MoaE is the catalytic subunit of molybdopterin synthase, an enzyme of molybdenum cofactor biosynthesis. The target here was a MoaE sequence from Chloroflexota, and the binder was a nanobody.

Target sequence: MVETRREDFCVDEIIKKMKSPKSGALSIYLGTVREFPEGVGLEFEESSRAAQILGEIRERAIDRFEVEDVAIIHRVGFLGISENIVLVAVSAAHRESAFSACKSIIDDIKDLHKSWGREVWKQKST

Starting nanobody: EVQLVESGGGLVQPGGSLRLSCAASGFTIIDYLMSWVRQAPGKGLEWVSYIVGSSGLTNYADSVKGRFTISRDNSKNTLYLQMNSLRAEDTASYYCARENLAFDSEAVWGQGTLVTVSS

The predicted pose of the binder on its target:
Amino acid sequence: MVETRREDFCVDEIIKKMKSPKSGALSIYLGTVREFPEGVGLEFEESSRAAQILGEIRERAIDRFEVEDVAIIHRVGFLGISENIVLVAVSAAHRESAFSACKSIIDDIKDLHKSWGREVWKQKST
Amino acid sequence: EVQLVESGGGLVQPGGSLRLSCAASGFTIIDYLMSWVRQAPGKGLEWVSYIVGSSGLTNYADSVKGRFTISRDNSKNTLYLQMNSLRAEDTASYYCARENLAFDSEAVWGQGTLVTVSS
């Protein structure tokens, strides 16, 4: 499952949906807005192309790793300090695959952020 | 100054090969979503391929899958498009772009290089 949305997500609800009798491991990454000097948050504009590329990141991870399922939920709009940005959930039979796939997905998403996200600054001087 | 300069276009016979280059300056290509986009004479823009991030995630339009390969040389800050098994319908101006997923108007474009596939 890959989703972009403005609303926050509930981590527990996604964990419950990801559980499977075939899976012995569930790896979760929660990205949140870290504070930065003179900053008030991040902005991610709604983008169908960004959503498509998130889907391709998921497909690449499924092709490369022995995993049962991958969920990516990414927020759009303005996100203030400490707000959730993205949830990556990976279920697999064994923990090594779950961790490796999760890390690969996180790295790809962080790379995509440079072409998608914007830092929002206090009373930005130009 | 952020710039993209394409090269390597030319006249080639059907079934032939060409390698396009896109030299980037003012930014580091490994950090961005980079694409090849083409425009056939009298037609609109057609996205061809992208590469993004340190992992080098790539994808291709269906019309070029299996024939074209996007790559880059990070030490030269240069993007490439290897075009094999060229067809007449591949005739176009080919543009290198640094995409912006939020705002299309903030994308950076090269000036293009012409590829003509003809007997």

The site spanned two helical stretches of the target, Arg49 to Arg60 and Asp108 to Trp116, plus neighbouring loop and strand residues. Numbering runs sequentially along each chain, without an antibody scheme. Every structure and binding outcome below was computed, not measured.

A script chose the swaps, each time modifying the best nanobody so far, called the template.

## Candidate 1

G56R and L57Y, in CDR2, made the nanobody a much worse predicted binder. Leu57 had rested against the target's Ile57 and Arg60. Tyrosine kept both, reached Asp108 and hydrogen-bonded to the Glu56 backbone, while the new arginine found no lasting partner. Elsewhere, packing against the target's Arg49, Ile53 and Glu56 was lost, suggesting that the bulkier loop disturbed the fit.

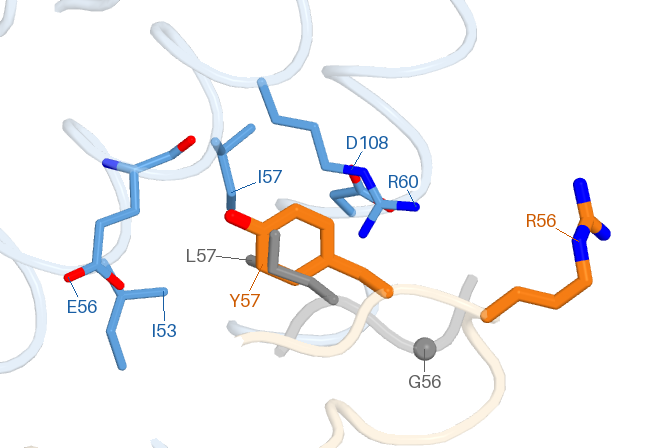
L57Y and G56R near target Glu56, Ile57, Arg60 and Asp108, with old side chains gray, new ones orange and target residues blue. Here and below, any dashes link polar atoms that lie close in one sampled model; only those that persist from model to model count as bonds in the text.

## Candidate 2

Under Y32D, Y50E and N59G, predicted affinity fell sharply, and the nanobody could not be placed reliably. Its Tyr50 and Asn59 had both hydrogen-bonded to the target's Glu56, with Tyr50 also covering Ile53, whereas Tyr32 made little contact. Removing both bonding groups and putting an acid beside Glu56 probably spoiled this patch.

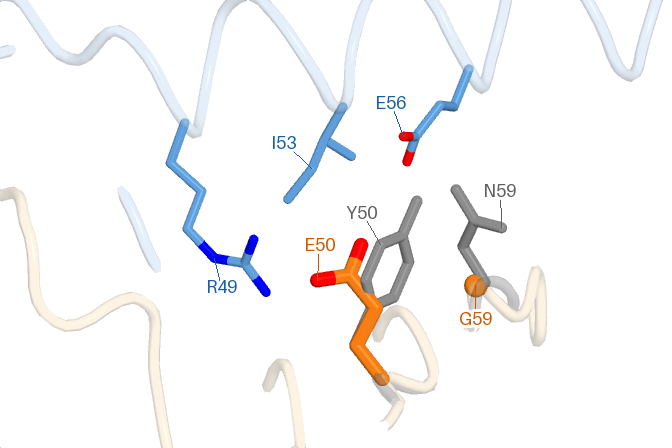
Y50E and N59G overlaid on the template's pose, near target Arg49, Ile53 and Glu56.

## Candidate 3

Introducing L33I and L101N greatly lowered predicted affinity and left the binding orientation uncertain. The nanobody's Leu33 had packed on target Ile53, while its Leu101 nestled among Arg49, Ala50, Leu112, Ser115 and Trp116. Polar asparagine seemed a poor substitute in that largely greasy spot, though isoleucine may have contributed.

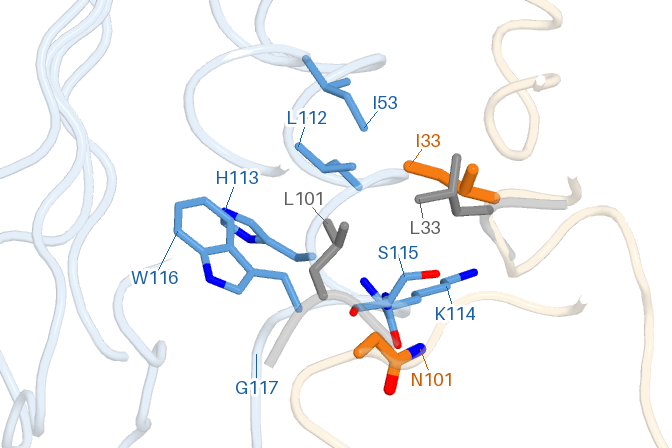
L101N and L33I overlaid on the template's pose, near target Ile53, Leu112, Ser115 and Trp116.

## Candidate 4

With Y32R added to L33I and L101N, the expected result was again far below the template, with no dependable pose. Placing arginine at the nanobody's position 32, near the target's positive Lys114, did not make up for replacing both leucines.

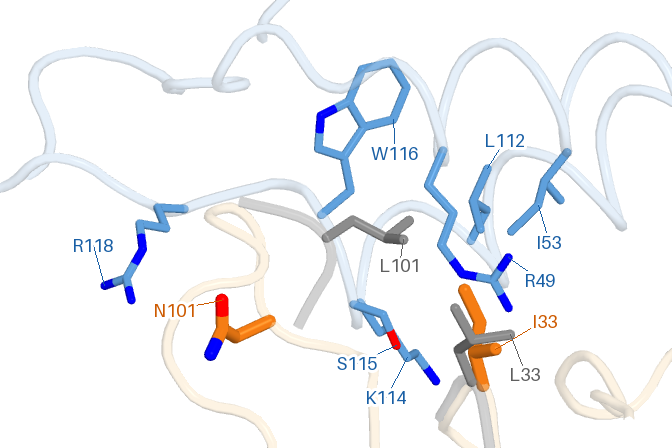
L101N and L33I from this candidate, overlaid on the template's pose near target Arg49, Ile53, Leu112 and Trp116.

## Candidate 5

There was reason to expect that V52L and N100R made binding stronger. In CDR2, Val52 had only grazed the target's Asp111, but the longer leucine packed on Asp111 and Leu112. In CDR3, Asn100 had hardly reached the target, whereas arginine hydrogen-bonded to the backbone of Ser115, Trp116 and Gly117.

Exposed carbonyls at a helix end suit arginine, which may have outweighed the nearby positive charge of target Arg118 and some lost CDR3 packing. Either swap could have driven the gain, and both entered the template.

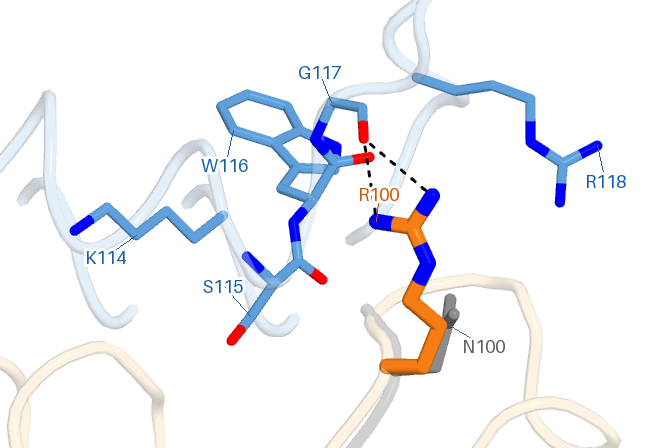
N100R beside target Ser115, Trp116, Gly117 and Arg118.

## Candidate 6

With S55L and L57E, the modelled association deteriorated badly, and no trustworthy pose emerged. The nanobody's Ser55 had hydrogen-bonded to target Arg60 and Asp108, which a leucine side chain cannot do. Glutamate at 57 might have paired with Arg60, but it also put a charge where leucine had covered the target's Ile57 and Glu56.

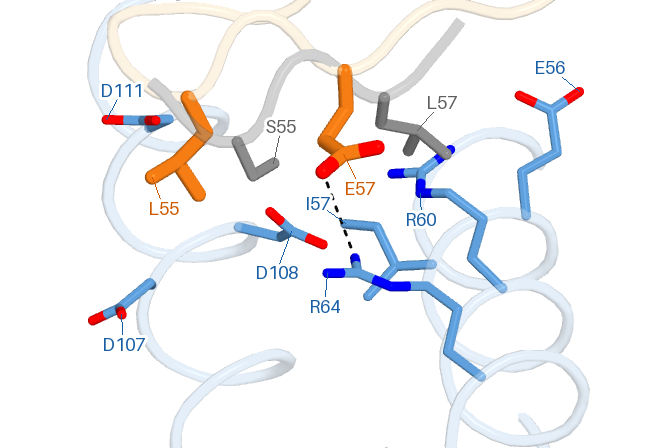
L57E and S55L near target Glu56, Ile57, Arg60 and Asp108.

## Candidate 7

L33I and Y50P made the nanobody bind much worse in the prediction. Isoleucine kept the backbone hydrogen bond to target Ser115 but traded packing on Ile53 for Leu112 and Ser115. Proline supplied neither the tyrosine's cover over Ile53 nor its hydrogen bond to Glu56. The nanobody's Leu52 picked up Ile53, apparently without compensating.

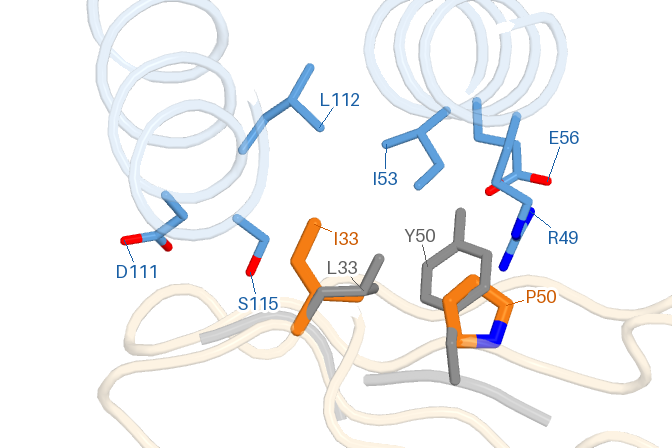
L33I and Y50P near target Ile53, Glu56, Leu112 and Ser115.

## Candidate 8

Under L33D and Y50F, computed affinity dropped steeply, and the complex had no convincing arrangement. Aspartate put a charge where leucine had met the target's hydrophobic Ile53. Phenylalanine kept the ring but lacked the hydroxyl that had bonded to target Glu56. Either could have been costly.

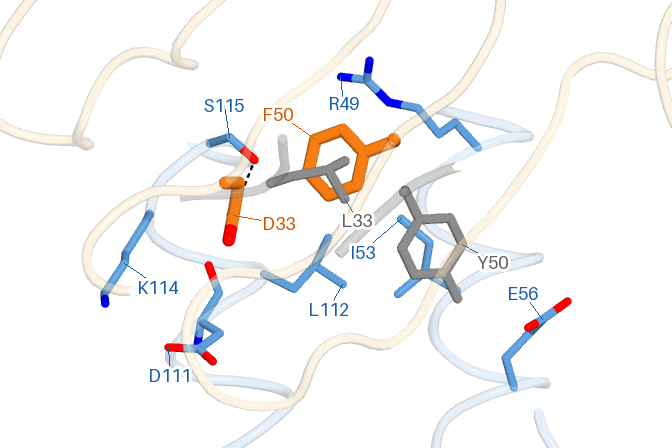
Y50F and L33D near target Ile53, Glu56 and Ser115.

## Candidate 9

Introducing L33V, E99L and R100D cut predicted affinity severely, leaving the pose unresolved. Valine shortened the side chain facing target Ile53, and leucine could not replace Glu99's salt bridge to target Arg49. Aspartate, unlike Arg100, could not donate hydrogen bonds to the target's helix end.

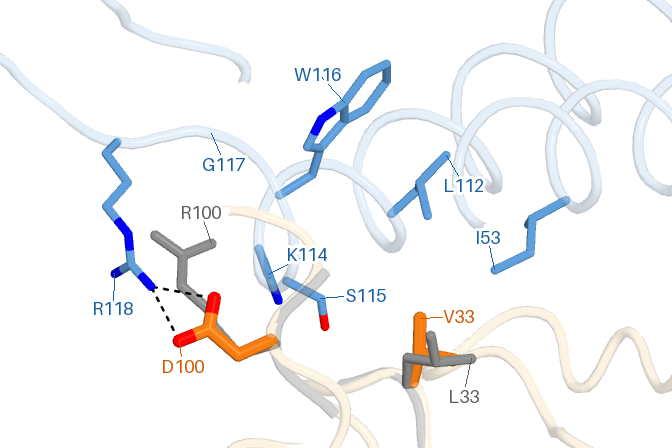
R100D and L33V near target Ile53, Ser115, Trp116 and Gly117.

## Candidate 10

With L57M and A102G, affinity was expected to increase. Methionine packed on the same target residues as leucine had: Glu56, Ile57 and Arg60. Glycine gave up most of alanine's contact with target Glu45. The nanobody's Glu99 regained its packing on Arg49, while its Ser55 lost a hydrogen bond to Arg60. Flexibility may have helped, but the contacts offered no clear explanation. Both swaps joined the template.

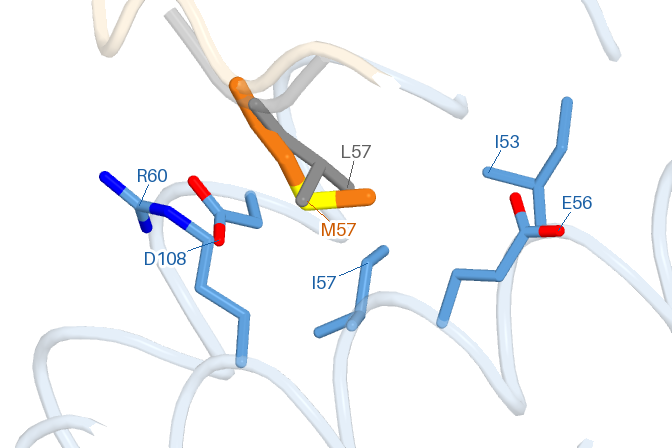
L57M near target Glu56, Ile57 and Arg60.

## Candidate 11

D31W, L52M and G53S gave reason to expect much weaker binding. Tryptophan forfeited Asp31's salt bridge and only brushed target Lys114. Methionine kept leucine's partners, and serine added a hydrogen bond to target Asp111. Other hydrogen bonds appeared too, but packing on the target's Ile53 and Arg49 slipped, which may have mattered more.

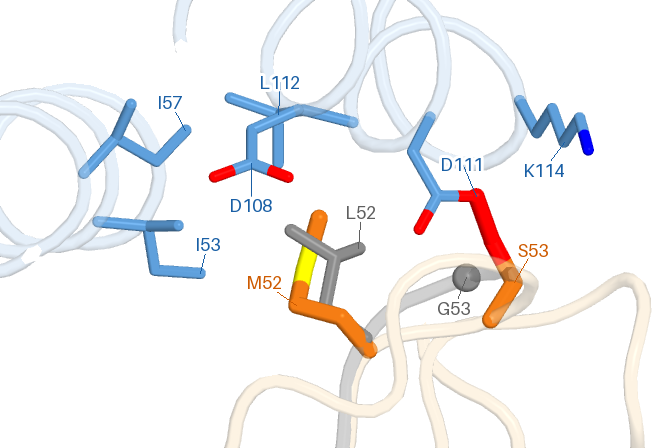
L52M and G53S near target Asp108, Asp111 and Leu112.

## Candidate 12

With L33N and L52Y, predicted association seemed to deteriorate greatly, and placement became unreliable. The two leucines had met the target's Ile53 and Leu112, respectively. Asparagine was probably too polar for its spot, and tyrosine may have been too bulky.

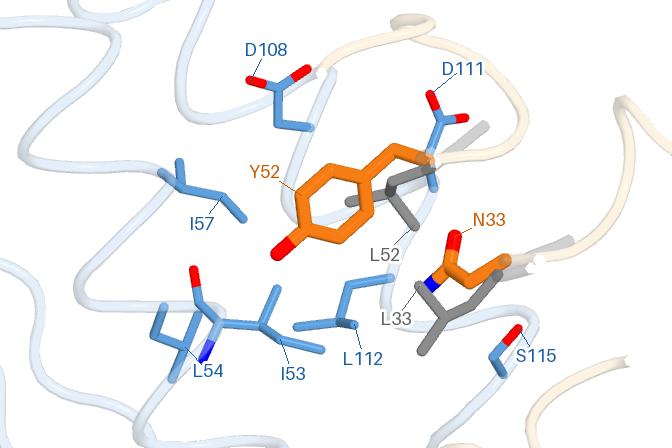
L52Y and L33N overlaid on the template's pose, near target Ile53, Asp111 and Leu112.

## Candidate 13

L33I and L52P produced a far poorer predicted binder with no settled orientation. Both side chains stayed nonpolar, so shape may have been at fault. Isoleucine branches close to the backbone, while proline restricts the chain and lacks the reach that took leucine to target Leu112.

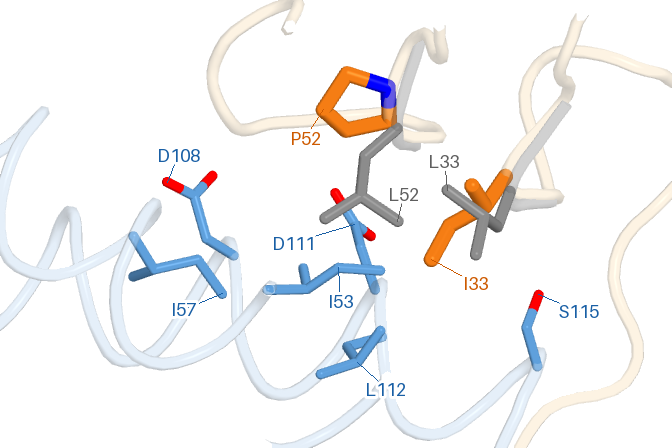
L33I and L52P overlaid on the template's pose, near target Ile53, Asp111 and Leu112.

## Candidate 14

Under S54W, S55G and F103D, predicted affinity went up. The nanobody lost its serine side-chain hydrogen bonds to target Asp111 and Asp108, but the backbone at both 54 and 55 now bonded to Asp111. Its Asp31 exchanged a salt bridge for packing on target Lys114, which Tyr32 and Arg100 also engaged.

Aspartate at 103 gave up phenylalanine's packing on target Glu45 and Arg118 and sat near Glu45's like charge. That looked unfavorable, so the gain may have come from the CDR2 changes, though no swap was tested alone. All three were carried forward.

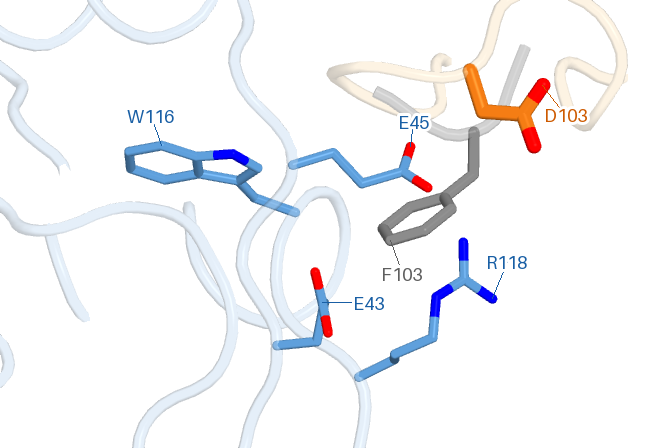
F103D near target Glu43, Glu45 and Arg118.

## Candidate 15

Introducing L101S and E106Q lowered modelled affinity. Serine preserved the backbone hydrogen bond to target Ser115 and contact with Trp116, but no longer reached Arg49, Ala50 or Leu112. Neutral glutamine lost the salt bridge that the nanobody's Glu106 had formed with target Arg118. Both losses plausibly contributed.

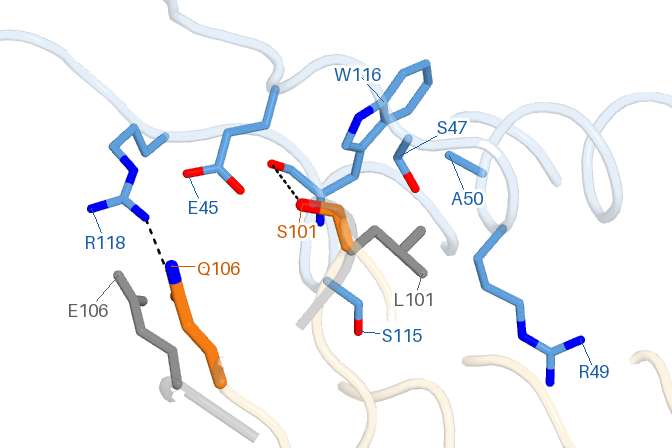
L101S and E106Q near target Arg49, Ala50, Trp116 and Arg118.

## Candidate 16

Given Y32M, L33V and L52I, affinity was predicted to decrease. Methionine largely lost tyrosine's packing on target Lys114, valine no longer reached Ile53, and isoleucine shifted from Leu112 toward Asp108. The nanobody's Asp31 recovered its salt bridge, which apparently did not offset the lost hydrophobic contacts.

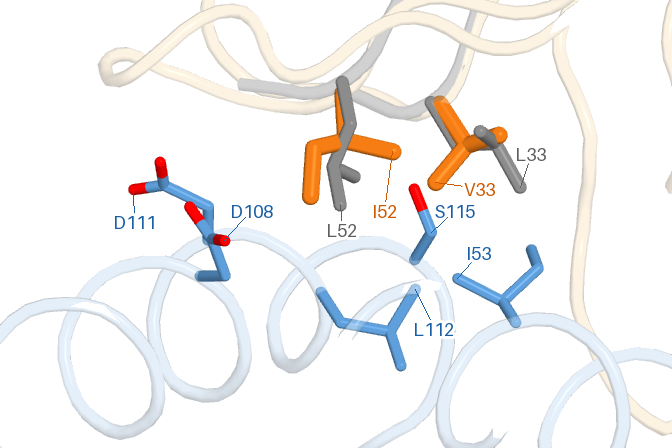
L52I and L33V near target Ile53, Asp108, Asp111 and Leu112.

## Candidate 17

Y50F and G102Q were expected to make binding far weaker, and the nanobody adopted a different pose. Phenylalanine lay against target Glu45 instead of Ile53 and Glu56. Glutamine, replacing a glycine that made little contact, reached the target's Arg34, Leu42 and Glu119. Losing the tyrosine hydroxyl or crowding CDR3 could have prompted the move.

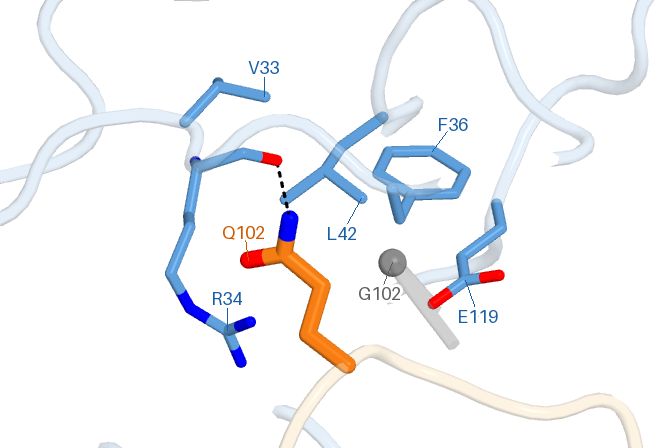
G102Q near target Arg34, Leu42 and Glu119, with the old binder overlaid on the new pose.

## What the predictions favor

Candidate 14 was the best overall, with a confidently modelled interface and far better predicted binding than the start. It carried V52L, S54W, S55G, L57M, N100R, A102G and F103D.

Final nanobody: EVQLVESGGGLVQPGGSLRLSCAASGFTIIDYLMSWVRQAPGKGLEWVSYILGWGGMTNYADSVKGRFTISRDNSKNTLYLQMNSLRAEDTASYYCARERLGDDSEAVWGQGTLVTVSS

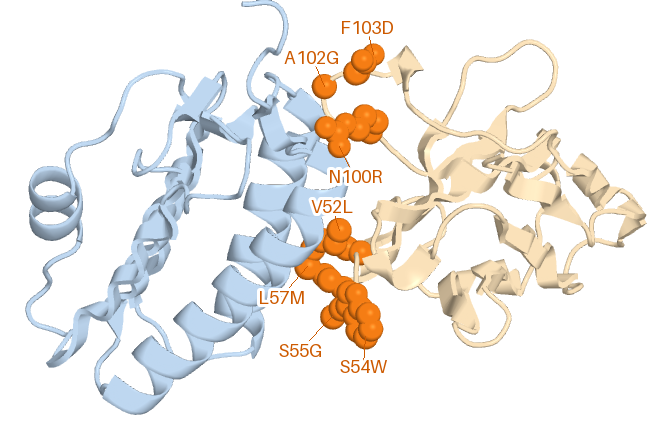
The final complex, with the target pale blue, the binder pale orange and side chains that differ from the start as orange spheres.

Because swaps always came in groups, preferences at single positions remain inferences. The predictions favored nanobody leucines at 33, 52 and 101, covering the target's Ile53, Leu112 and Trp116, with methionine at 57 over its Ile57 and Arg60.

Around that core, they favored Tyr50 and Asn59 hydrogen-bonding to target Glu56, backbone bonds from 54 and 55 to target Asp111, and Arg100 at the target's helix end. Glutamates at 99 and 106 paired with the target's Arg49 and Arg118.

The changes to avoid were polar, shorter or beta-branched replacements for the core leucines, removal of Tyr50's hydroxyl, and loss of those two salt bridges. Extra hydrogen bonds did not rescue candidates that gave up their hydrophobic packing.